Q: A phenylalanine lies on one of the strands at this site on ISCU, the iron-sulfur cluster assembly enzyme. How does the starting nanobody meet it?

Target: HHLRRRFQGKAGHGQAPPAPPAVVDHYENPRNVGSLDRNAKNVGTGLVGAPACGDVMKLQVEVDENGRIVDARFKTFGCGSAIASSSLATEWVKGKTVDEALKIKNTDIAKELCLPPVKLHCSMLAEDAIKAALADYKLKQDPKKGESEQKAN

Starting nanobody: QVQLQESGGGLVQPGGSLRLSCAASGFTIEEADMYWVRQAPEKGLEWVSVIEDGDGTTYYADSVKGRFTVSRDNAKNTLYLQMNSLKPEDAAQYYCAKDNYVYSGQGPDVRGQGTQVTVSS

Predicted complex (target, then binder):
Amino acid sequence: HHLRRRFQGKAGHGQAPPAPPAVVDHYENPRNVGSLDRNAKNVGTGLVGAPACGDVMKLQVEVDENGRIVDARFKTFGCGSAIASSSLATEWVKGKTVDEALKIKNTDIAKELCLPPVKLHCSMLAEDAIKAALADYKLKQDPKKGESEQKAN
Amino acid sequence: QVQLQESGGGLVQPGGSLRLSCAASGFTIEEADMYWVRQAPEKGLEWVSVIEDGDGTTYYADSVKGRFTVSRDNAKNTLYLQMNSLKPEDAAQYYCAKDNYVYSGQGPDVRGQGTQVTVSS
Repeated sequence: HHLRRRFQGKAGHGQAPPAPPAVVDHYENPRNVGSLDRNAKNVGTGLVGAPACGDVMKLQVEVDENGRIVDARFKTFGCGSAIASSSLATEWVKGKTVDEALKIKNTDIAKELCLPPVKLHCSMLAEDAIKAALADYKLKQDPKKGESEQKAN
Repeated sequence: QVQLQESGGGLVQPGGSLRLSCAASGFTIEEADMYWVRQAPEKGLEWVSVIEDGDGTTYYADSVKGRFTVSRDNAKNTLYLQMNSLKPEDAAQYYCAKDNYVYSGQGPDVRGQGTQVTVSS
């Protein structure tokens, strides 16, 4: 009837449809919650929001000298699907190169978590967070940006 | 038990300033990530800012960066949003919210009733 009633999940026992098992696992046992130093040259920070529901994801990656992601952390304000999407995203980017991590798609995240249609924006937000973090990292590696920083001092 | 009460909204002209407050009870704001979100007419909820637990690292939406400042007063258990150089697109109902991480053993997602910010039309 009205979509607003089905989103009373946590407060309304038995009124919301059960979340998929993978979402429950990531929500109850989130991987890689935390923060990295946003000012470090080898850390990329992605911060993205979803206008429809107020979800915000911060996803951070630490990249080594070989261009490989060695750590990933997240903090997400939002529904269980948003938390699960960012939790899974941090697991999937770890160990990948920057270029490999850029290939992660929202459809892969949504399939892994079995997201229902009304929650697909959470997987899109996670893909956007990955891209934003990697873009931030790449900008920090830009020789022109590095030269400008040195000249300004 | 956990309660949030926003205040400080009102009518301002473009370029003006407002300071929003969020009085918290039932938990210590320094021990939580605290968020500002807003909802404009005919738009969805939009994240504005966060101040993280502990050291208080802050982040801002691109639309407000450089104009808004989130802070907290731990003695008063109160979160603030200083809004400068306000634009018509900042007009919205503003809410503060507490983190909802299951990992930290947090309770239900909590936000206040909101406070209205109107910029001259």

A: That is the target's Phe77, touched by the binder's Tyr35 and Ala97, numbering each chain sequentially. All structures and outcomes here come from computed predictions of the interface, not from measurements.

Q: The first candidate is T57Y/S104G/Q106R. Thr57 in CDR2 rests against the target's Arg38, while Ser104 and Gln106 in CDR3 have no lasting partner. What happens?

A: The modelled interface improves, and all three changes carry forward. In a shifted pose, Tyr57 stays on Arg38 and Gly104 grazes the target's Glu28 and Asn29. Arg106 reaches target Tyr27 and Ile83 and hydrogen-bonds to the Thr76 backbone. Arginine's length may help, but no change is isolated here.

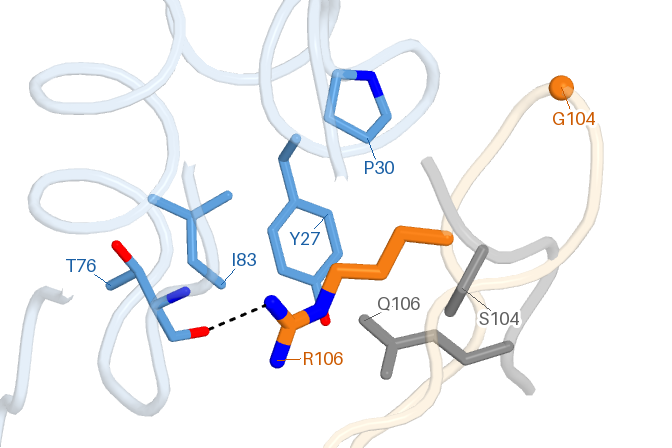
Q106R and S104G near target Tyr27, Pro30, Thr76 and Ile83, with old side chains gray, new ones orange and target residues blue. Here and below, any dashes link polar atoms that lie close in one sampled model; the description keeps to bonds found in a majority of the models.

Q: What about Y57G, removing the ring that lies on target Arg38?

A: It is predicted to be very harmful. Gly57 only brushes Arg38, the binder shifts, and its Tyr101 and Arg106 lose their hydrogen bonds to target Thr76. The ring may steady a pose that CDR3 depends on.

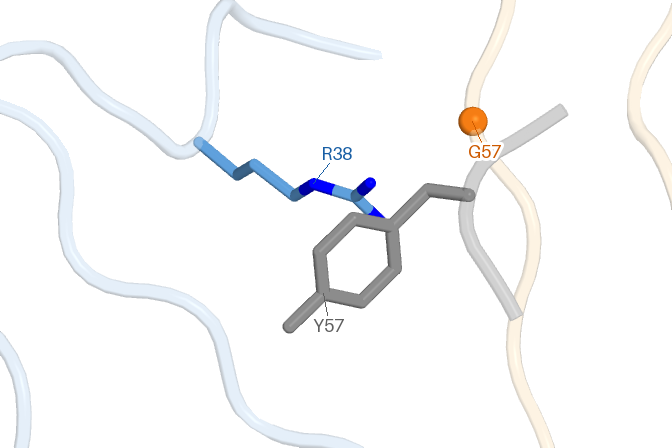
Y57G beside the target's Arg38.

Q: Y57E offers that same arginine a negative charge in place of the ring. How does it fare?

A: The modelled interface deteriorates sharply. Glu57 forms a salt bridge with Arg38, but the binder's Glu52 loses its own, so the new pairing may merely displace an existing one.

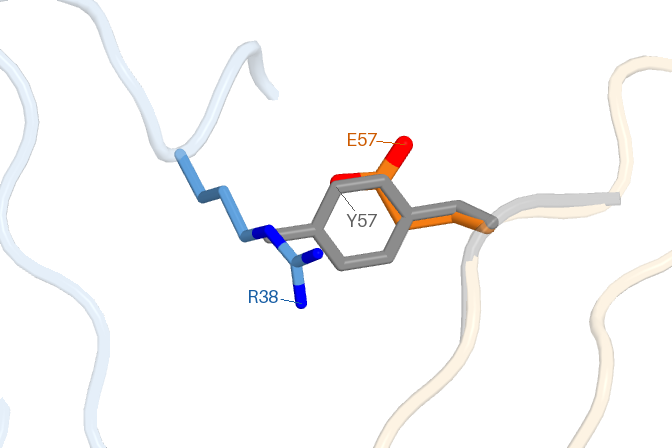
Y57E with target Arg38, the old binder overlaid on the new pose.

Q: Glu52 in CDR2 pairs with both Arg38 and Lys58 of the target. What does E52W do?

A: The predicted harm is large. Trp52 lies against target Leu47 and Lys58, but both salt bridges vanish and the pose moves. Added bulk seems a poor substitute for charge here.

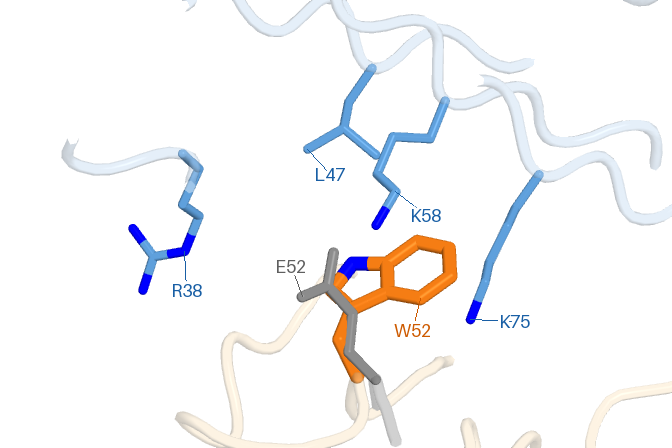
E52W among target Arg38, Leu47, Lys58 and Lys75.

Q: And Y57L, trading the ring on target Arg38 for a branched hydrocarbon?

A: The modelled interface is much poorer. Leu57 still touches Arg38, yet binder Glu52 loses its bridge to that residue. Since glycine and glutamate also fall short, the arginine probably favors tyrosine's flat aromatic face.

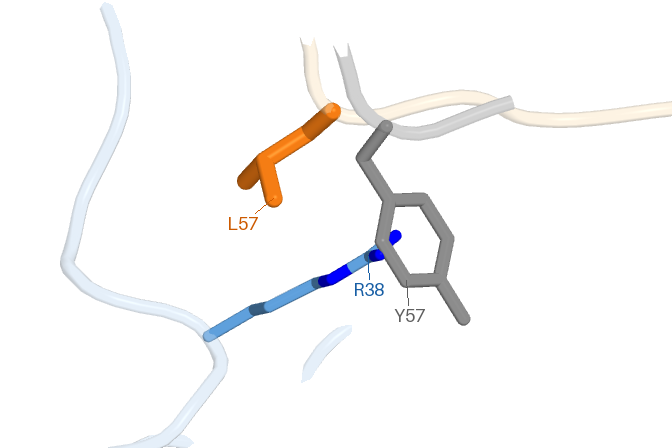
Y57L next to the target's Arg38.

Q: Tyr59, also in CDR2, sits against the target's Leu47. What comes of Y59I?

A: This change is predicted to be helpful and joins the best design so far. Ile59 keeps the Leu47 contact. As the pose adjusts, framework Val37 meets target Phe77, Glu46 meets target Ala52, and binder Asp33 switches its salt bridge from target Lys75 to Lys58. A smaller hydrophobic side chain may let the framework settle closer.

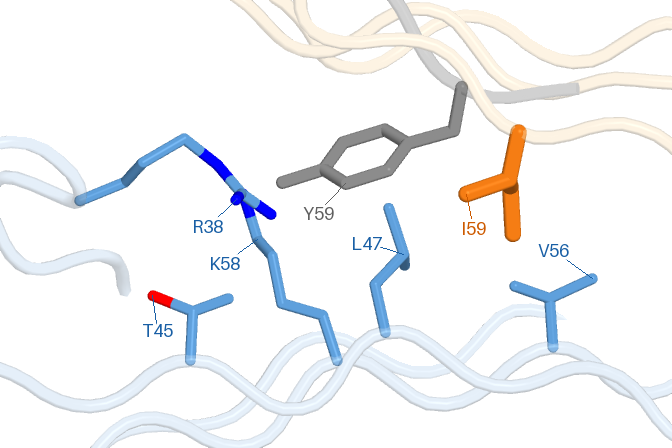
Y59I amid target Arg38, Thr45, Leu47, Val56 and Lys58.

Q: Next is V50W/A97L/Y101T. Val50 touches target Val56, and Ala97 target Phe77. Tyr101 nestles among the target's Pro30, Val33, Phe74 and Lys75 and hydrogen-bonds to its Thr76 backbone. What is the result?

A: The modelled interface deteriorates greatly, and the binder adopts a different pose. Trp50 meets target Lys58 and Lys75, Leu97 stays on Phe77, and Thr101 finds no stable contact. Losing the tyrosine could explain it, as could the extra bulk at the other positions.

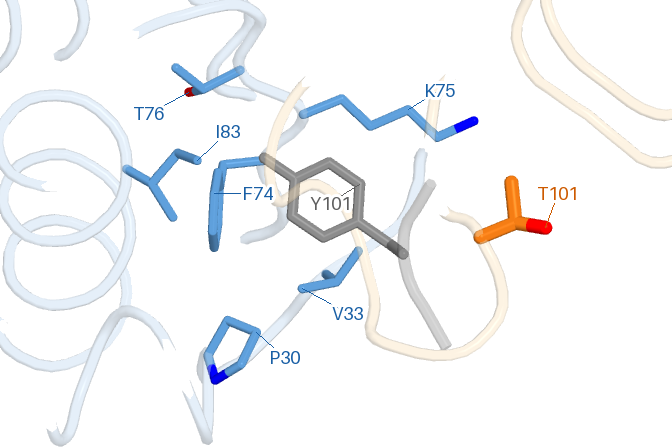
Y101T with target Pro30, Val33, Phe74, Lys75, Thr76 and Ile83.

Q: Asp109 in CDR3 also touches target Phe77. How does D109M compare?

A: It is predicted to be strongly harmful. Met109 keeps that contact, but in the shifted pose binder Trp47 loses a backbone hydrogen bond with target Cys53, and Val50 leaves target Val56. Methionine ordinarily suits an aromatic neighbor, so the local contact doesn't explain this.

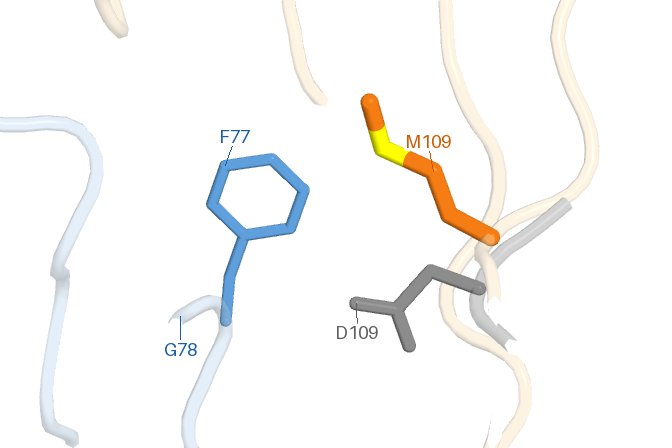
D109M beside target Phe77 and Gly78.

Q: Take V50F/Y57Q/R106L. On the target, Val50 contacts Val56, Tyr57 now contacts Arg38 and Leu47, and Arg106 contacts Tyr27 and Ile83. What follows?

A: A steep decline in the modelled interface. Phe50 touches both Val56 and Leu47, but Gln57 retains only Leu47. Leu106 loses Ile83, though it touches Tyr27 and hydrogen-bonds to it through the backbone. Losing Tyr57 is a plausible cause, but the three effects can't be separated.

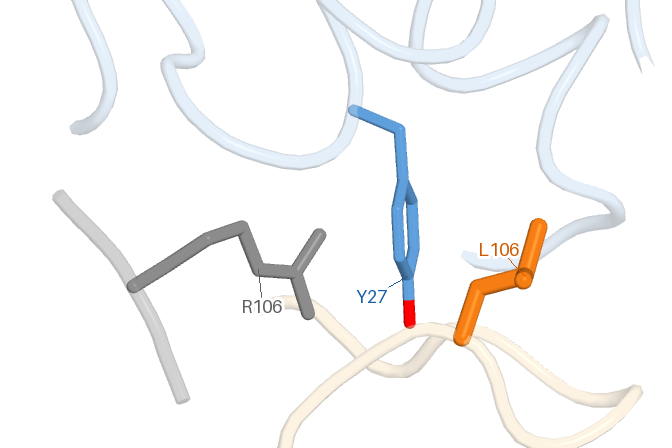
R106L near target Tyr27, the old binder overlaid on the new pose.

Q: E52K reverses the charge of the glutamate that bridges target Arg38 and Lys58 and touches Leu47. What is predicted?

A: Severe harm. The candidate can't be placed reliably on the target, so its contacts are unknown. Repulsion between positive charges is a likely cause and, together with E52W, suggests this position needs its acid.

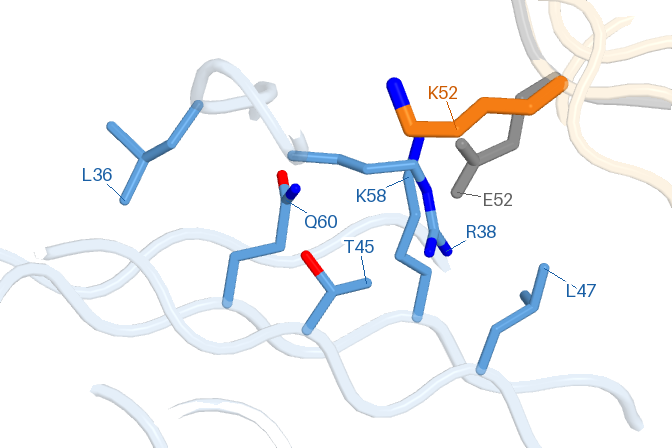
E52K superimposed on the earlier pose, near target Arg38, Leu47 and Lys58.

Q: What if R106P replaces the arginine lying against target Tyr27 and Ile83?

A: The modelled interface worsens considerably. Pro106 holds Tyr27 but not Ile83, and binder Tyr101 loses its hydrogen bond to target Thr76. Proline may be too short to span both residues and too rigid for this loop.

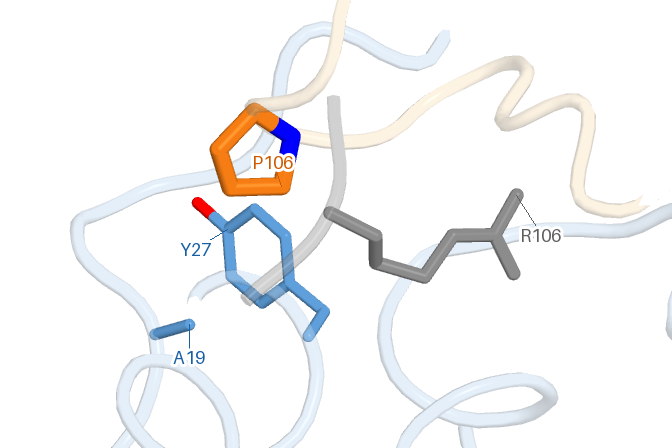
R106P with target Ala19 and Tyr27, the old binder overlaid on the new pose.

Q: Its neighbor Gly105 shares a backbone hydrogen bond with the target's Glu28. How does G105I turn out?

A: It is predicted to do great harm. Ile105 has no consistent partner, and although binder Asn100 gains contacts, framework Val37 and Glu46 lose theirs. The loop may need a backbone shape that glycine adopts more easily.

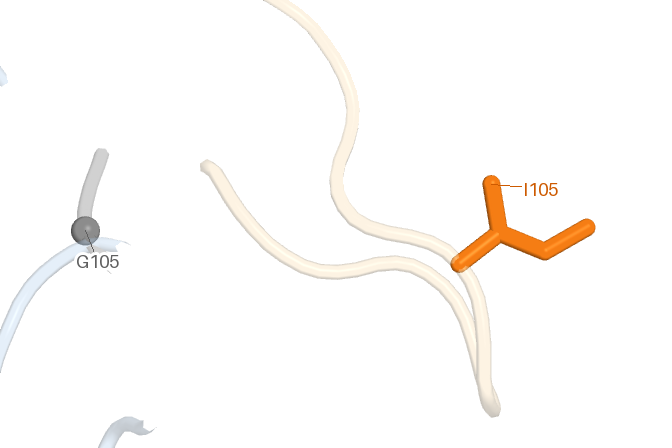
G105I, with no target residue near enough to draw.

Q: And V50N, putting a polar side chain where the binder's valine meets target Val56?

A: The modelled interface deteriorates markedly. Asn50 makes no lasting contact, and binder Trp47 loses its hydrogen bond to the backbone of target Ala50. An amide is probably ill suited to this nonpolar spot.

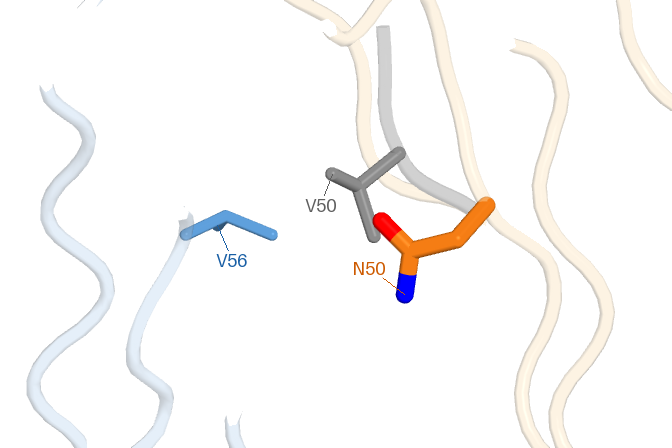
V50N beside the target's Val56.

Q: Y57E/Y101S/R106G alters the tyrosine on target Arg38 and Leu47, the tyrosine around target Phe74 and Lys75, and the arginine on target Tyr27 and Ile83. Where does that lead?

A: The combination is predicted to be highly harmful, leaving no dependable pose to read contacts from. Shortening three large side chains presumably removes support from both loops, though each one's share is unknown.

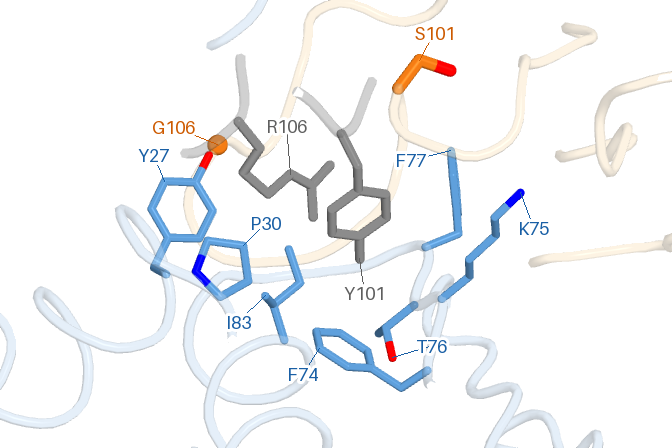
Y101S and R106G superimposed on the earlier pose, near target Tyr27, Pro30, Phe74, Lys75 and Ile83.

Q: What of G105R, at the glycine whose backbone bonds to target Glu28?

A: The modelled interface deteriorates, though less than with isoleucine. Arg105 finds no steady partner, while binder Tyr101 leaves target Phe74 and Asp109 leaves target Phe77. Both replacements suggest that this position works through its backbone.

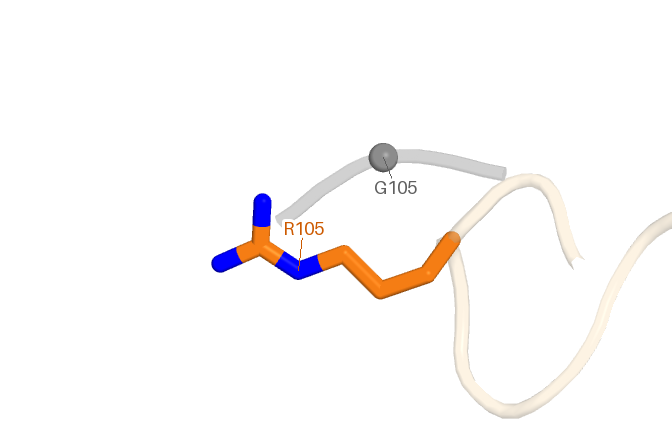
G105R, with no target residue close enough to show.

Q: Which candidate is best overall?

A: The one carrying T57Y/Y59I/S104G/Q106R. Its interface is confidently predicted and far better than the modelled starting one.

Its sequence: QVQLQESGGGLVQPGGSLRLSCAASGFTIEEADMYWVRQAPEKGLEWVSVIEDGDGYTIYADSVKGRFTVSRDNAKNTLYLQMNSLKPEDAAQYYCAKDNYVYGGRGPDVRGQGTQVTVSS

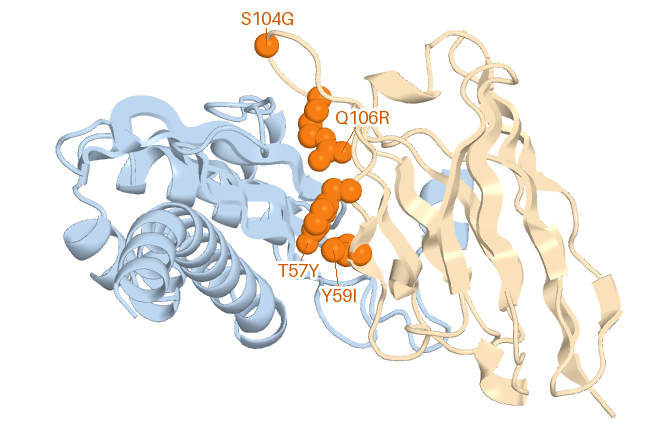
The whole final complex, with the target pale blue, the binder pale orange and side chains that differ from the start as orange spheres.

Q: So what does this target want from a binder?

A: The predictions favor an acid at binder position 52 for the target's Arg38 and Lys58, with tyrosine at 57 against Arg38. Compact hydrophobic residues, Val50 and Ile59, suit target Val56 and Leu47. The binder's Tyr35, Val37, Ala97 and Asp109 gather around target Phe77, while framework Leu45 and Trp47 hydrogen-bond to the target loop from Ala50 to Gly54. In CDR3, the predictions favor glycine at 105 and a long arginine at 106. Tyr101 also appears central, though it is never changed alone. They argue against losing the acid at 52 or the ring at 57, and against asparagine at 50, bulk at 105, proline at 106 and methionine at 109.